User: The target is the KH-like domain of the GTPase Der from Pelotomaculum thermopropionicum: MRISTPGLNALIREAVLRTPPPSDKGRRLKITYAVQGGIKPPKFVLFVNAPDLMHFSYLRYLENQIRAAFGFEGTPIRFVLRKKT

The starting minibinder has 94 residues: SNDGTESDDELTEIFATVAAEALERGDRAEALDVILFIASALSREIQLSIGTKLIRRVPEKALAFLLDIVDEEGKTNPDVRSFGRDLRAELAAQ

Co-folded model of the target and the binder:
């Protein structure tokens, strides 16, 4: 199953607004775009300003939001981060 | 680091796949969304690679749809205009 790119980005935007990622000395993680790069397993590429600001717990939060909106129950979800300024 | 070449190949394949599926479904809104990101946010080298894959992989009807999208959006968006120009140059080179 492949989620529509606009649908995925809307979900990520809403998830970030609801529970913002942690900041580190004036730097906050920004997720500027998301795309589903695979289906076996579902793989999500997140374009972020600073991959080093991403915590495993925040990825788990995003995973839970994706599952709540689109399903994938019983299927592992993979995240890949790509730096984008 | 220069391993960005391998990472660029993966990114190229991902966007080519996502764009091709949207084009083949006839989903103009999704295709345009993805094309806008490709044209504005990815390097020209990656854009050219994506374009070549789309031309070679999608059916003629999906290719015509792609060209219509880039021509229309390119009227007001210089990044999309440039991407469309590169697509047409690649088509002419075949």
């Amino acid at each position: 199953m492949r989620i529509s790119t606009p649908g995925l980005n809307a979900l990520i935007r809403e998830a970030v607004l609801r529970t913002p990622p942690p900041s580190d000395k004036g730097r906050r993680l920004k997720i500027t775009y998301a795309v589903q790069g695979g289906i076996k397993p579902p793989k999500f590429v997140l374009f972020v300003n600073a991959p080093d600001l991403m915590h495993f717990s925040y990825l788990r939060y995003l995973e839970n939001q994706i599952r709540a909106a689109f399903g994938f129950e019983g299927t592992p979800i993979r995240f890949v981060l790509r730096k984008k300024t | 680091s220069n391993d960005g070449t391998e990472s660029d190949d993966e990114l190229t394949e991902i966007f080519a796949t996502v764009a091709a599926e949207a084009l083949e479904r006839g989903d103009r809104a999704e295709a345009l969304d993805v094309i806008l990101f490709i044209a504005s946010a990815l390097s020209r080298e990656i854009q050219l690679s994506i374009g070549t894959k789309l031309i070679r992989r999608v059916p003629e009807k999906a290719l015509a749809f792609l060209l219509d999208i880039v021509d229309e959006e390119g009227k007001t968006n210089p990044d999309v205009r440039s991407f469309g120009r590169d697509l047409r140059a690649e088509l002419a080179a075949q």

Where do they meet?

Advisor: The binder's first two helices lie against the target's strands, covering target Tyr33, Val35 and Phe47. Acidic binder residues pair with target Arg2, Lys43 and Arg82, and the second helix also meets target Ser4, Thr5 and Pro6. All structures and binding changes here are computed, not measured.

User: Does serine in place of binder Leu11 enhance affinity?

Advisor: No, predicted affinity is greatly diminished. Leu11, in the first helix, rests against target Phe47, and with serine the binder has no reliable placement. A small polar side chain probably cannot supply the hydrophobic packing needed here.

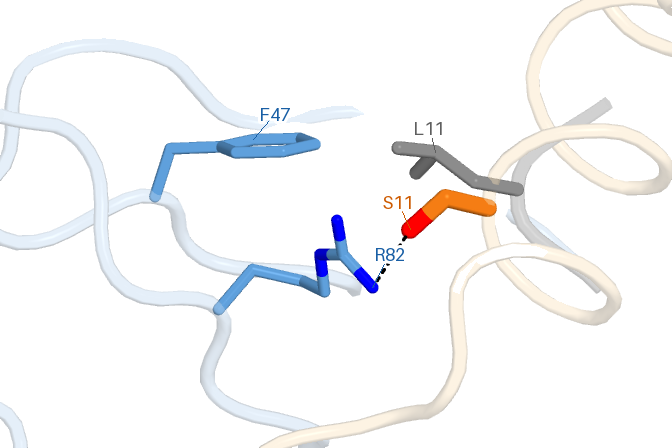
Serine in place of binder Leu11 near target Phe47 and Arg82, with the old side chain gray, the new one orange and target residues blue. Throughout, dashed lines are the polar contacts of just the one model drawn; a bond that most other predictions lack is treated as absent in the text.

User: Does serine in place of binder Phe37 strengthen the hold on the target?

Advisor: No, predicted binding gets far weaker. From the second helix, Phe37 contacts target Tyr33, Phe47 and Lys84. Serine leaves the docking uncertain, plausibly because it removes a ring from this aromatic cluster.

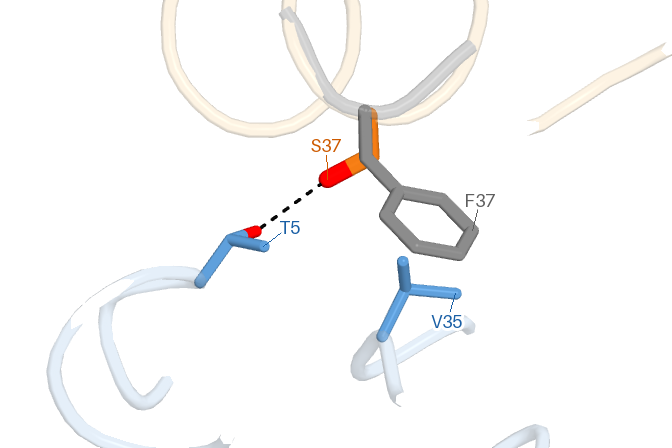
Serine in place of binder Phe37, with target Thr5 and Val35 and the old binder overlaid on the new pose.

User: Would aspartate in place of binder Thr17 give me a better binder?

Advisor: No, an equivalent one is predicted. Either side chain only grazes target Arg2 from the first helix, so the added negative charge finds no salt bridge. The starting design remains the parent sequence, the best so far and the basis for the next substitution.

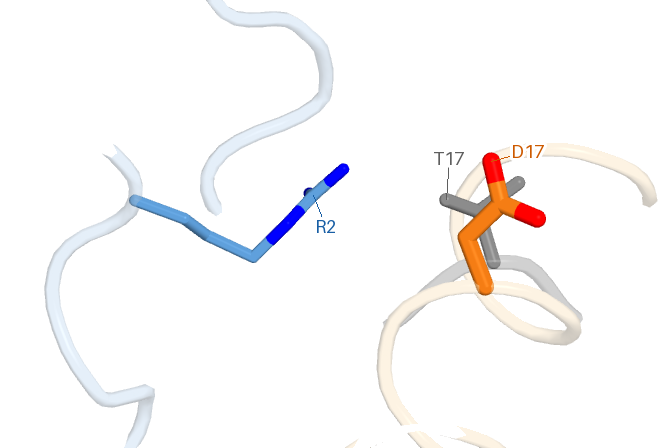
Aspartate in place of binder Thr17, with target Arg2.

User: Summarise the binding consequence of glutamate in place of binder Asp71.

Advisor: Predicted binding is essentially unaltered. This position is in the fourth helix, where neither acid makes a lasting contact with the target, so the extra length presumably has little to act on.

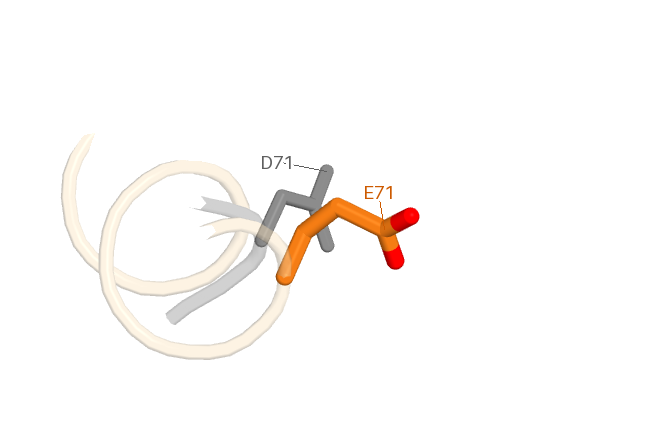
Glutamate in place of binder Asp71, with no target residue near enough to draw.

User: Is binding lost with isoleucine in place of binder Glu6?

Advisor: No, a gain is predicted, and this design becomes the parent sequence. Glu6, in the N-terminal loop, has no consistent partner. Isoleucine nestles against target Val45, Val80 and Arg82, and its backbone hydrogen-bonds to that arginine. Its branched hydrocarbon probably suits the two valines better than a carboxylate, which is costly to strip of water.

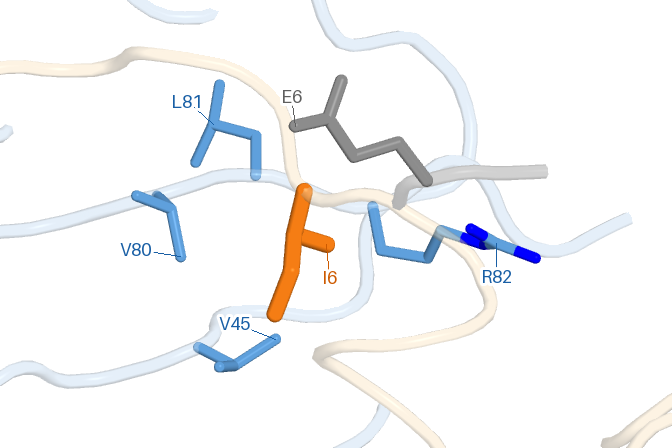
Isoleucine in place of binder Glu6, with target Val45, Val80, Leu81 and Arg82 and the old binder overlaid on the new pose.

User: If tryptophan in place of binder Phe37 is the only difference from this parent sequence, does binding remain the same?

Advisor: Yes, it is predicted to remain about the same. Tryptophan keeps the contacts with target Tyr33, Phe47 and Lys84 and adds target Thr32. Taken with the serine design, this suggests that the site needs a bulky side chain and that phenylalanine already suffices. Phe37 stays.

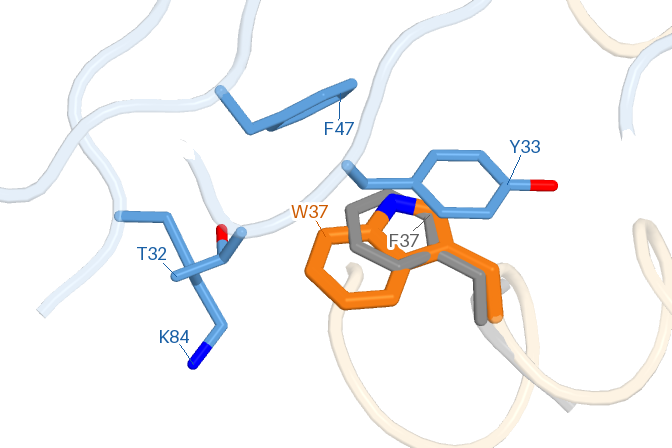
Tryptophan in place of binder Phe37, with target Thr32, Tyr33, Phe47 and Lys84.

User: Does isoleucine in place of binder Gly4 enhance affinity over the parent sequence?

Advisor: No, modelled affinity is comparable. The loop glycine forms a backbone hydrogen bond with target Leu81, whereas isoleucine lies against target Phe79 and Val80. Trading the bond for packing may come out even.

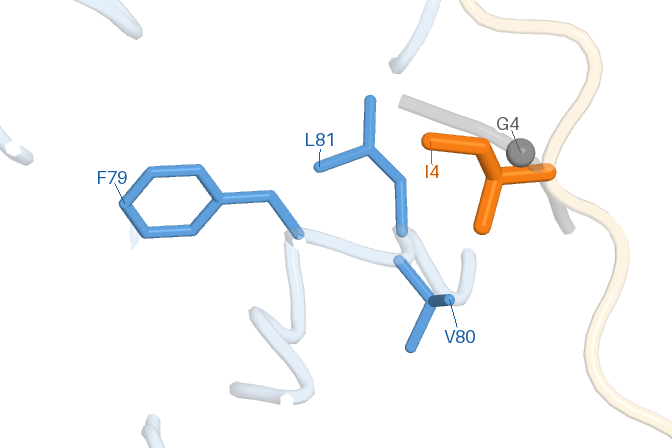
Isoleucine in place of binder Gly4, with target Phe79, Val80 and Leu81.

User: Does histidine in place of binder Ser1 strengthen binding?

Advisor: No, predicted binding stays roughly where it is. At the tip of the chain, serine merely brushes a patch including target Phe56 and Arg78, and histidine finds no stable contact. Binder Asn2 gains hydrogen bonds to target Arg78 and the backbone of target Ile77, without evident benefit.

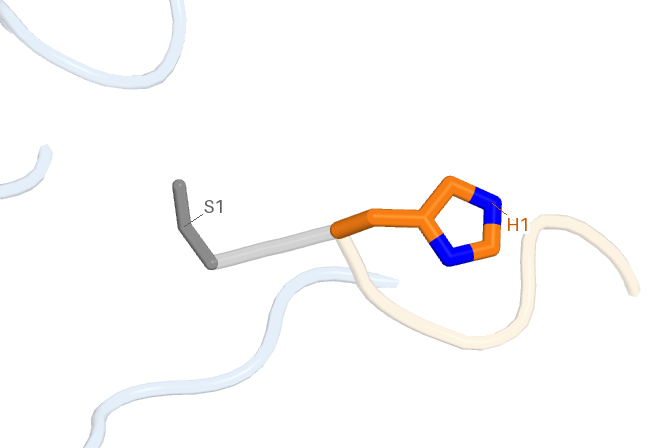
Histidine in place of binder Ser1, with the old binder overlaid on the new pose and no target residue near enough to draw.

User: Would ordering arginine in place of binder Thr17 get me a better binder?

Advisor: No, the prediction is an equivalent binder. Where threonine hardly reaches target Arg2, arginine hydrogen-bonds to the backbone of target Gly37 but brings its positive charge close to that of Arg2. These effects may cancel, though the similar outcome with aspartate suggests the position is simply tolerant.

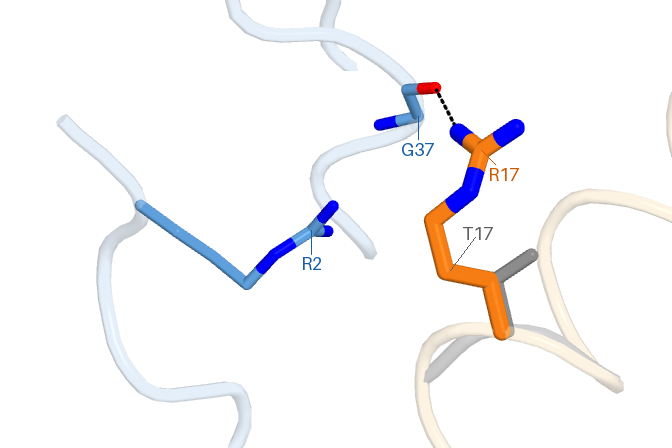
Arginine in place of binder Thr17, with target Arg2 and Gly37.

User: Sum up the effect of isoleucine in place of binder Asn2.

Advisor: Computed binding is about unchanged. The loop asparagine skims target Phe79, while isoleucine settles against target Met54, Leu59 and Leu81. Those are suitable hydrophobic partners, but the second helix loses some packing on target Ser4 and Pro6, which may offset the gain.

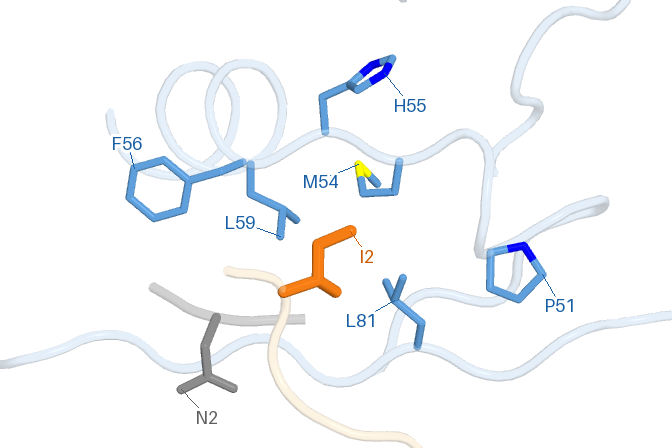
Isoleucine in place of binder Asn2, with target residues including Met54, Leu59 and Leu81 and the old binder overlaid on the new pose.

User: Is binding lost with histidine in place of binder Glu30?

Advisor: Probably, as predicted binding seems to decline. From the second helix, both side chains lie against target Ser4, Thr5 and Pro6 and hydrogen-bond to Thr5, including its backbone. The contacts do not explain the difference, and the substitution is not kept.

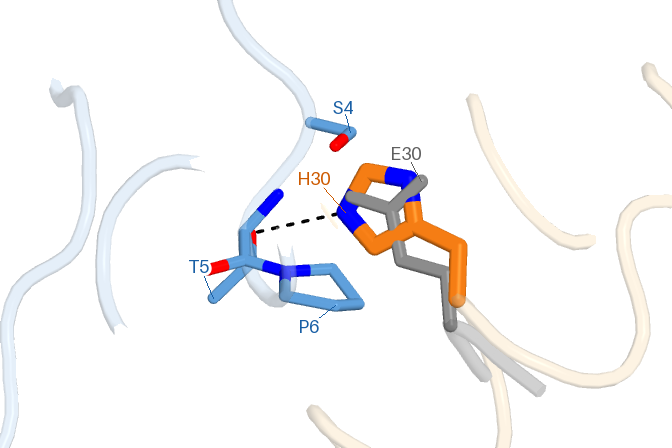
Histidine in place of binder Glu30, with target Ser4, Thr5 and Pro6.

User: With asparagine in place of binder Ser1 as the only change, would binding remain the same?

Advisor: Yes, it is expected to stay much the same. Serine's glancing contacts give way to equally light ones with target Met54, His55, Phe56 and Leu59. As with histidine, the chain's tip seems too loosely engaged to matter.

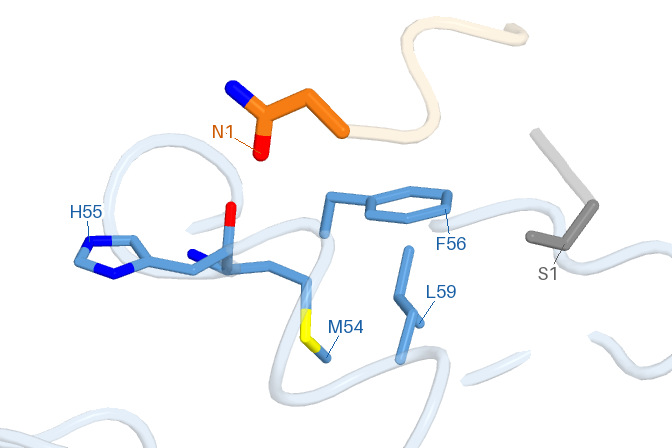
Asparagine in place of binder Ser1, with target Met54, His55, Phe56 and Leu59 and the old binder overlaid on the new pose.

User: Does the design with aspartate in place of binder Leu11 show enhanced affinity?

Advisor: No, predicted affinity falls steeply. In the parent sequence, leucine touches target Phe47 and Arg82. Aspartate could in principle pair with the arginine, yet no dependable bound arrangement emerges. Like serine, it points to a need for hydrophobic bulk. Leucine may also support the binder's own fold, since its Phe47 contact drops out harmlessly in the designs with binder Asp17 or Glu71.

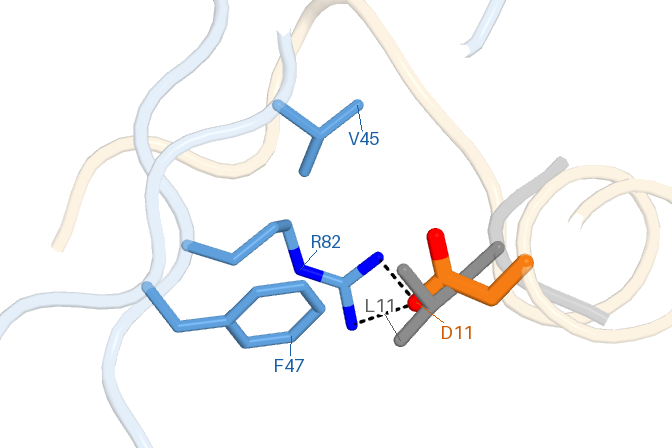
Aspartate in place of binder Leu11, with target Val45, Phe47 and Arg82.

User: Does aspartate in place of binder Glu21 strengthen the hold on the target?

Advisor: Yes, it strengthens predicted binding, and it joins Ile6 in the parent sequence. Glu21, in the first helix, forms a salt bridge with target Arg2, while the shorter aspartate has no persistent target contact. The contacts leave this improvement unexplained.

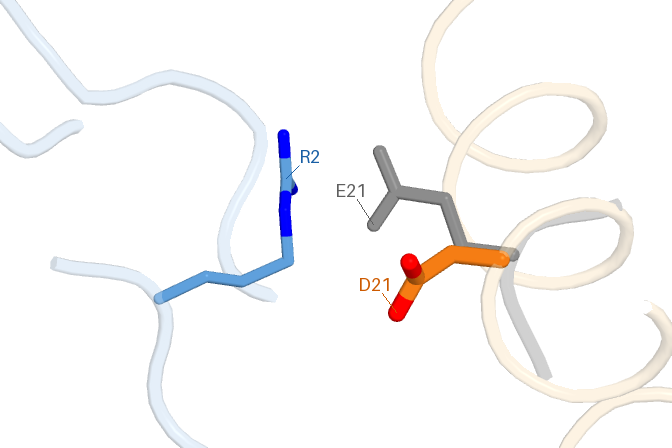
Aspartate in place of binder Glu21, with target Arg2.

User: Would serine in place of binder Gly4 give me a better binder than I have now?

Advisor: No, an equivalent one is expected. In this parent sequence, glycine only skims target Phe79, Val80 and Leu81. Serine sits against Leu81, but binder Asp3 loses its backbone hydrogen bond with target Phe79, and binder Leu11 loses contact with target Phe47. As with isoleucine here, contacts appear to be exchanged without net gain.

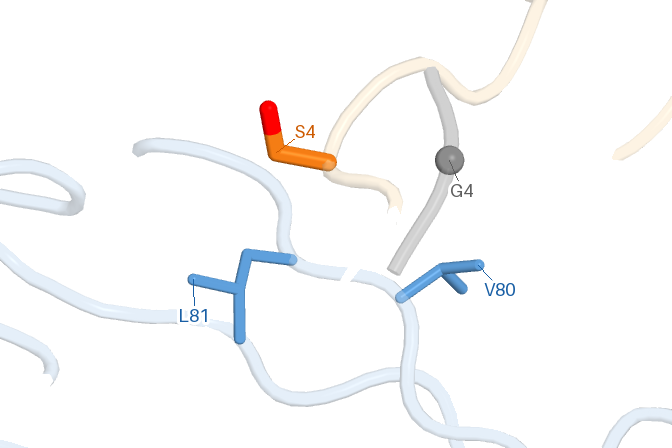
Serine in place of binder Gly4, with target Val80 and Leu81.

User: What is the binding consequence of valine in place of binder Asn2?

Advisor: Modelled binding is essentially unaltered. Asparagine lightly touches target Phe56, Leu59 and Phe79, and valine makes firmer contact with Leu59. The loop also gains backbone hydrogen bonds with target Ile77 and Leu81. Since isoleucine fares similarly, a hydrophobic side chain here seems optional.

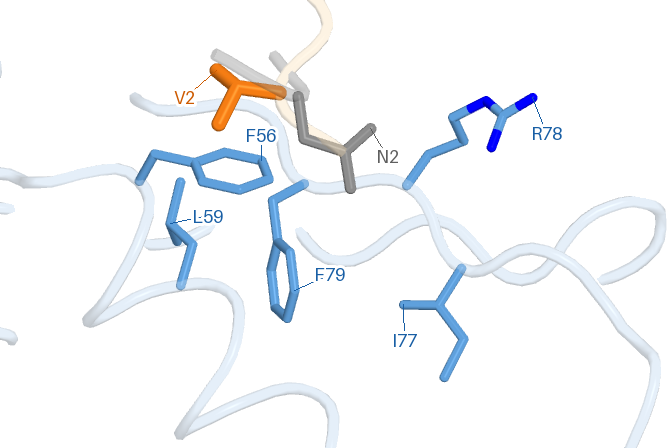
Valine in place of binder Asn2, with target Phe56, Leu59, Ile77, Arg78 and Phe79.

User: Is binding lost with tryptophan in place of binder Glu30?

Advisor: No, predicted binding improves, and the substitution is kept. Tryptophan retains glutamate's packing against target Ser4, Thr5 and Pro6 and a hydrogen bond to Thr5, though not the one to its backbone. It also extends over target Arg2 and Ile3. Elsewhere, binder Asp21 gains a salt bridge with target Arg2, while binder Ile14 and Leu42 lose contact with target Val35 and Phe47, respectively. The broad indole's extra reach is a plausible cause of the gain, since histidine's smaller ring covers no new residues and probably does worse than glutamate.

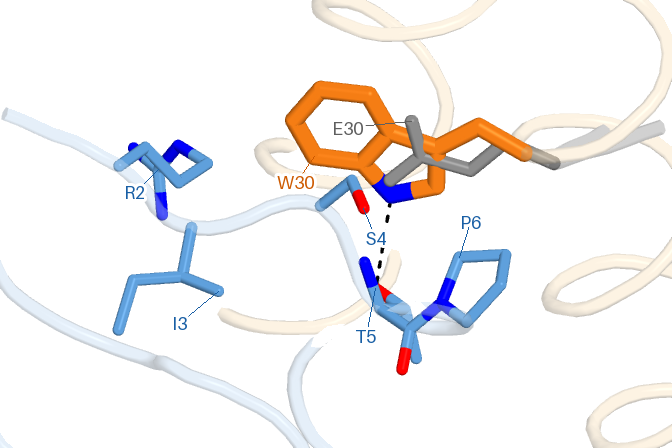
Tryptophan in place of binder Glu30, with target Arg2, Ile3, Ser4, Thr5 and Pro6.

User: Which design is best overall?

Advisor: The one with isoleucine in place of Glu6, aspartate in place of Glu21 and tryptophan in place of Glu30. It is predicted to bind far better than the starting binder, with a confidently modelled interface.

Its sequence is: SNDGTISDDELTEIFATVAADALERGDRAWALDVILFIASALSREIQLSIGTKLIRRVPEKALAFLLDIVDEEGKTNPDVRSFGRDLRAELAAQ

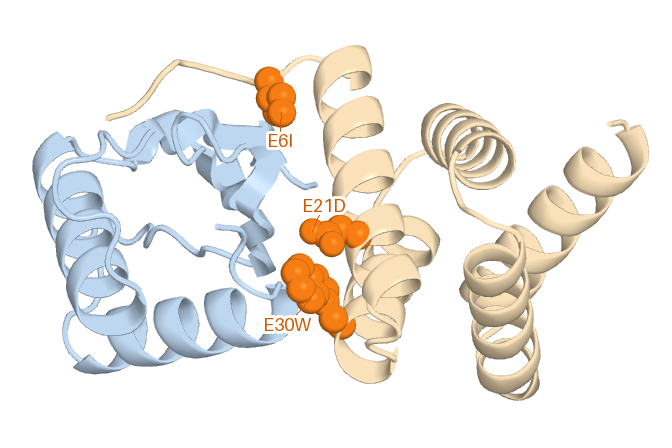
The whole final complex, with the target pale blue, the binder pale orange and side chains that differ from the start as orange spheres.

User: What does this target want from a binder?

Advisor: The predictions favor a hydrophobic centre over target Tyr33, Val35 and Phe47, with leucine at binder position 11 and an aromatic ring at 37. Binder Phe15 and Val18 share that surface, though no design tests them. On the flanks, they favor isoleucine at binder position 6, against target Val45 and Val80, and tryptophan at 30, across the target's N-terminal stretch.

Binder Asp3, Asp8, Glu10 and Asp21 pair with target Arg78, Arg82, Lys43 and Arg2, respectively. Of these, only position 21 is varied, and the shorter acid is favored there.

The substitutions tried at binder positions 1, 2, 4, 17 and 71 make little predicted difference, even when they add contacts. The predictions argue against serine or aspartate at 11, serine at 37 and, less certainly, histidine at 30.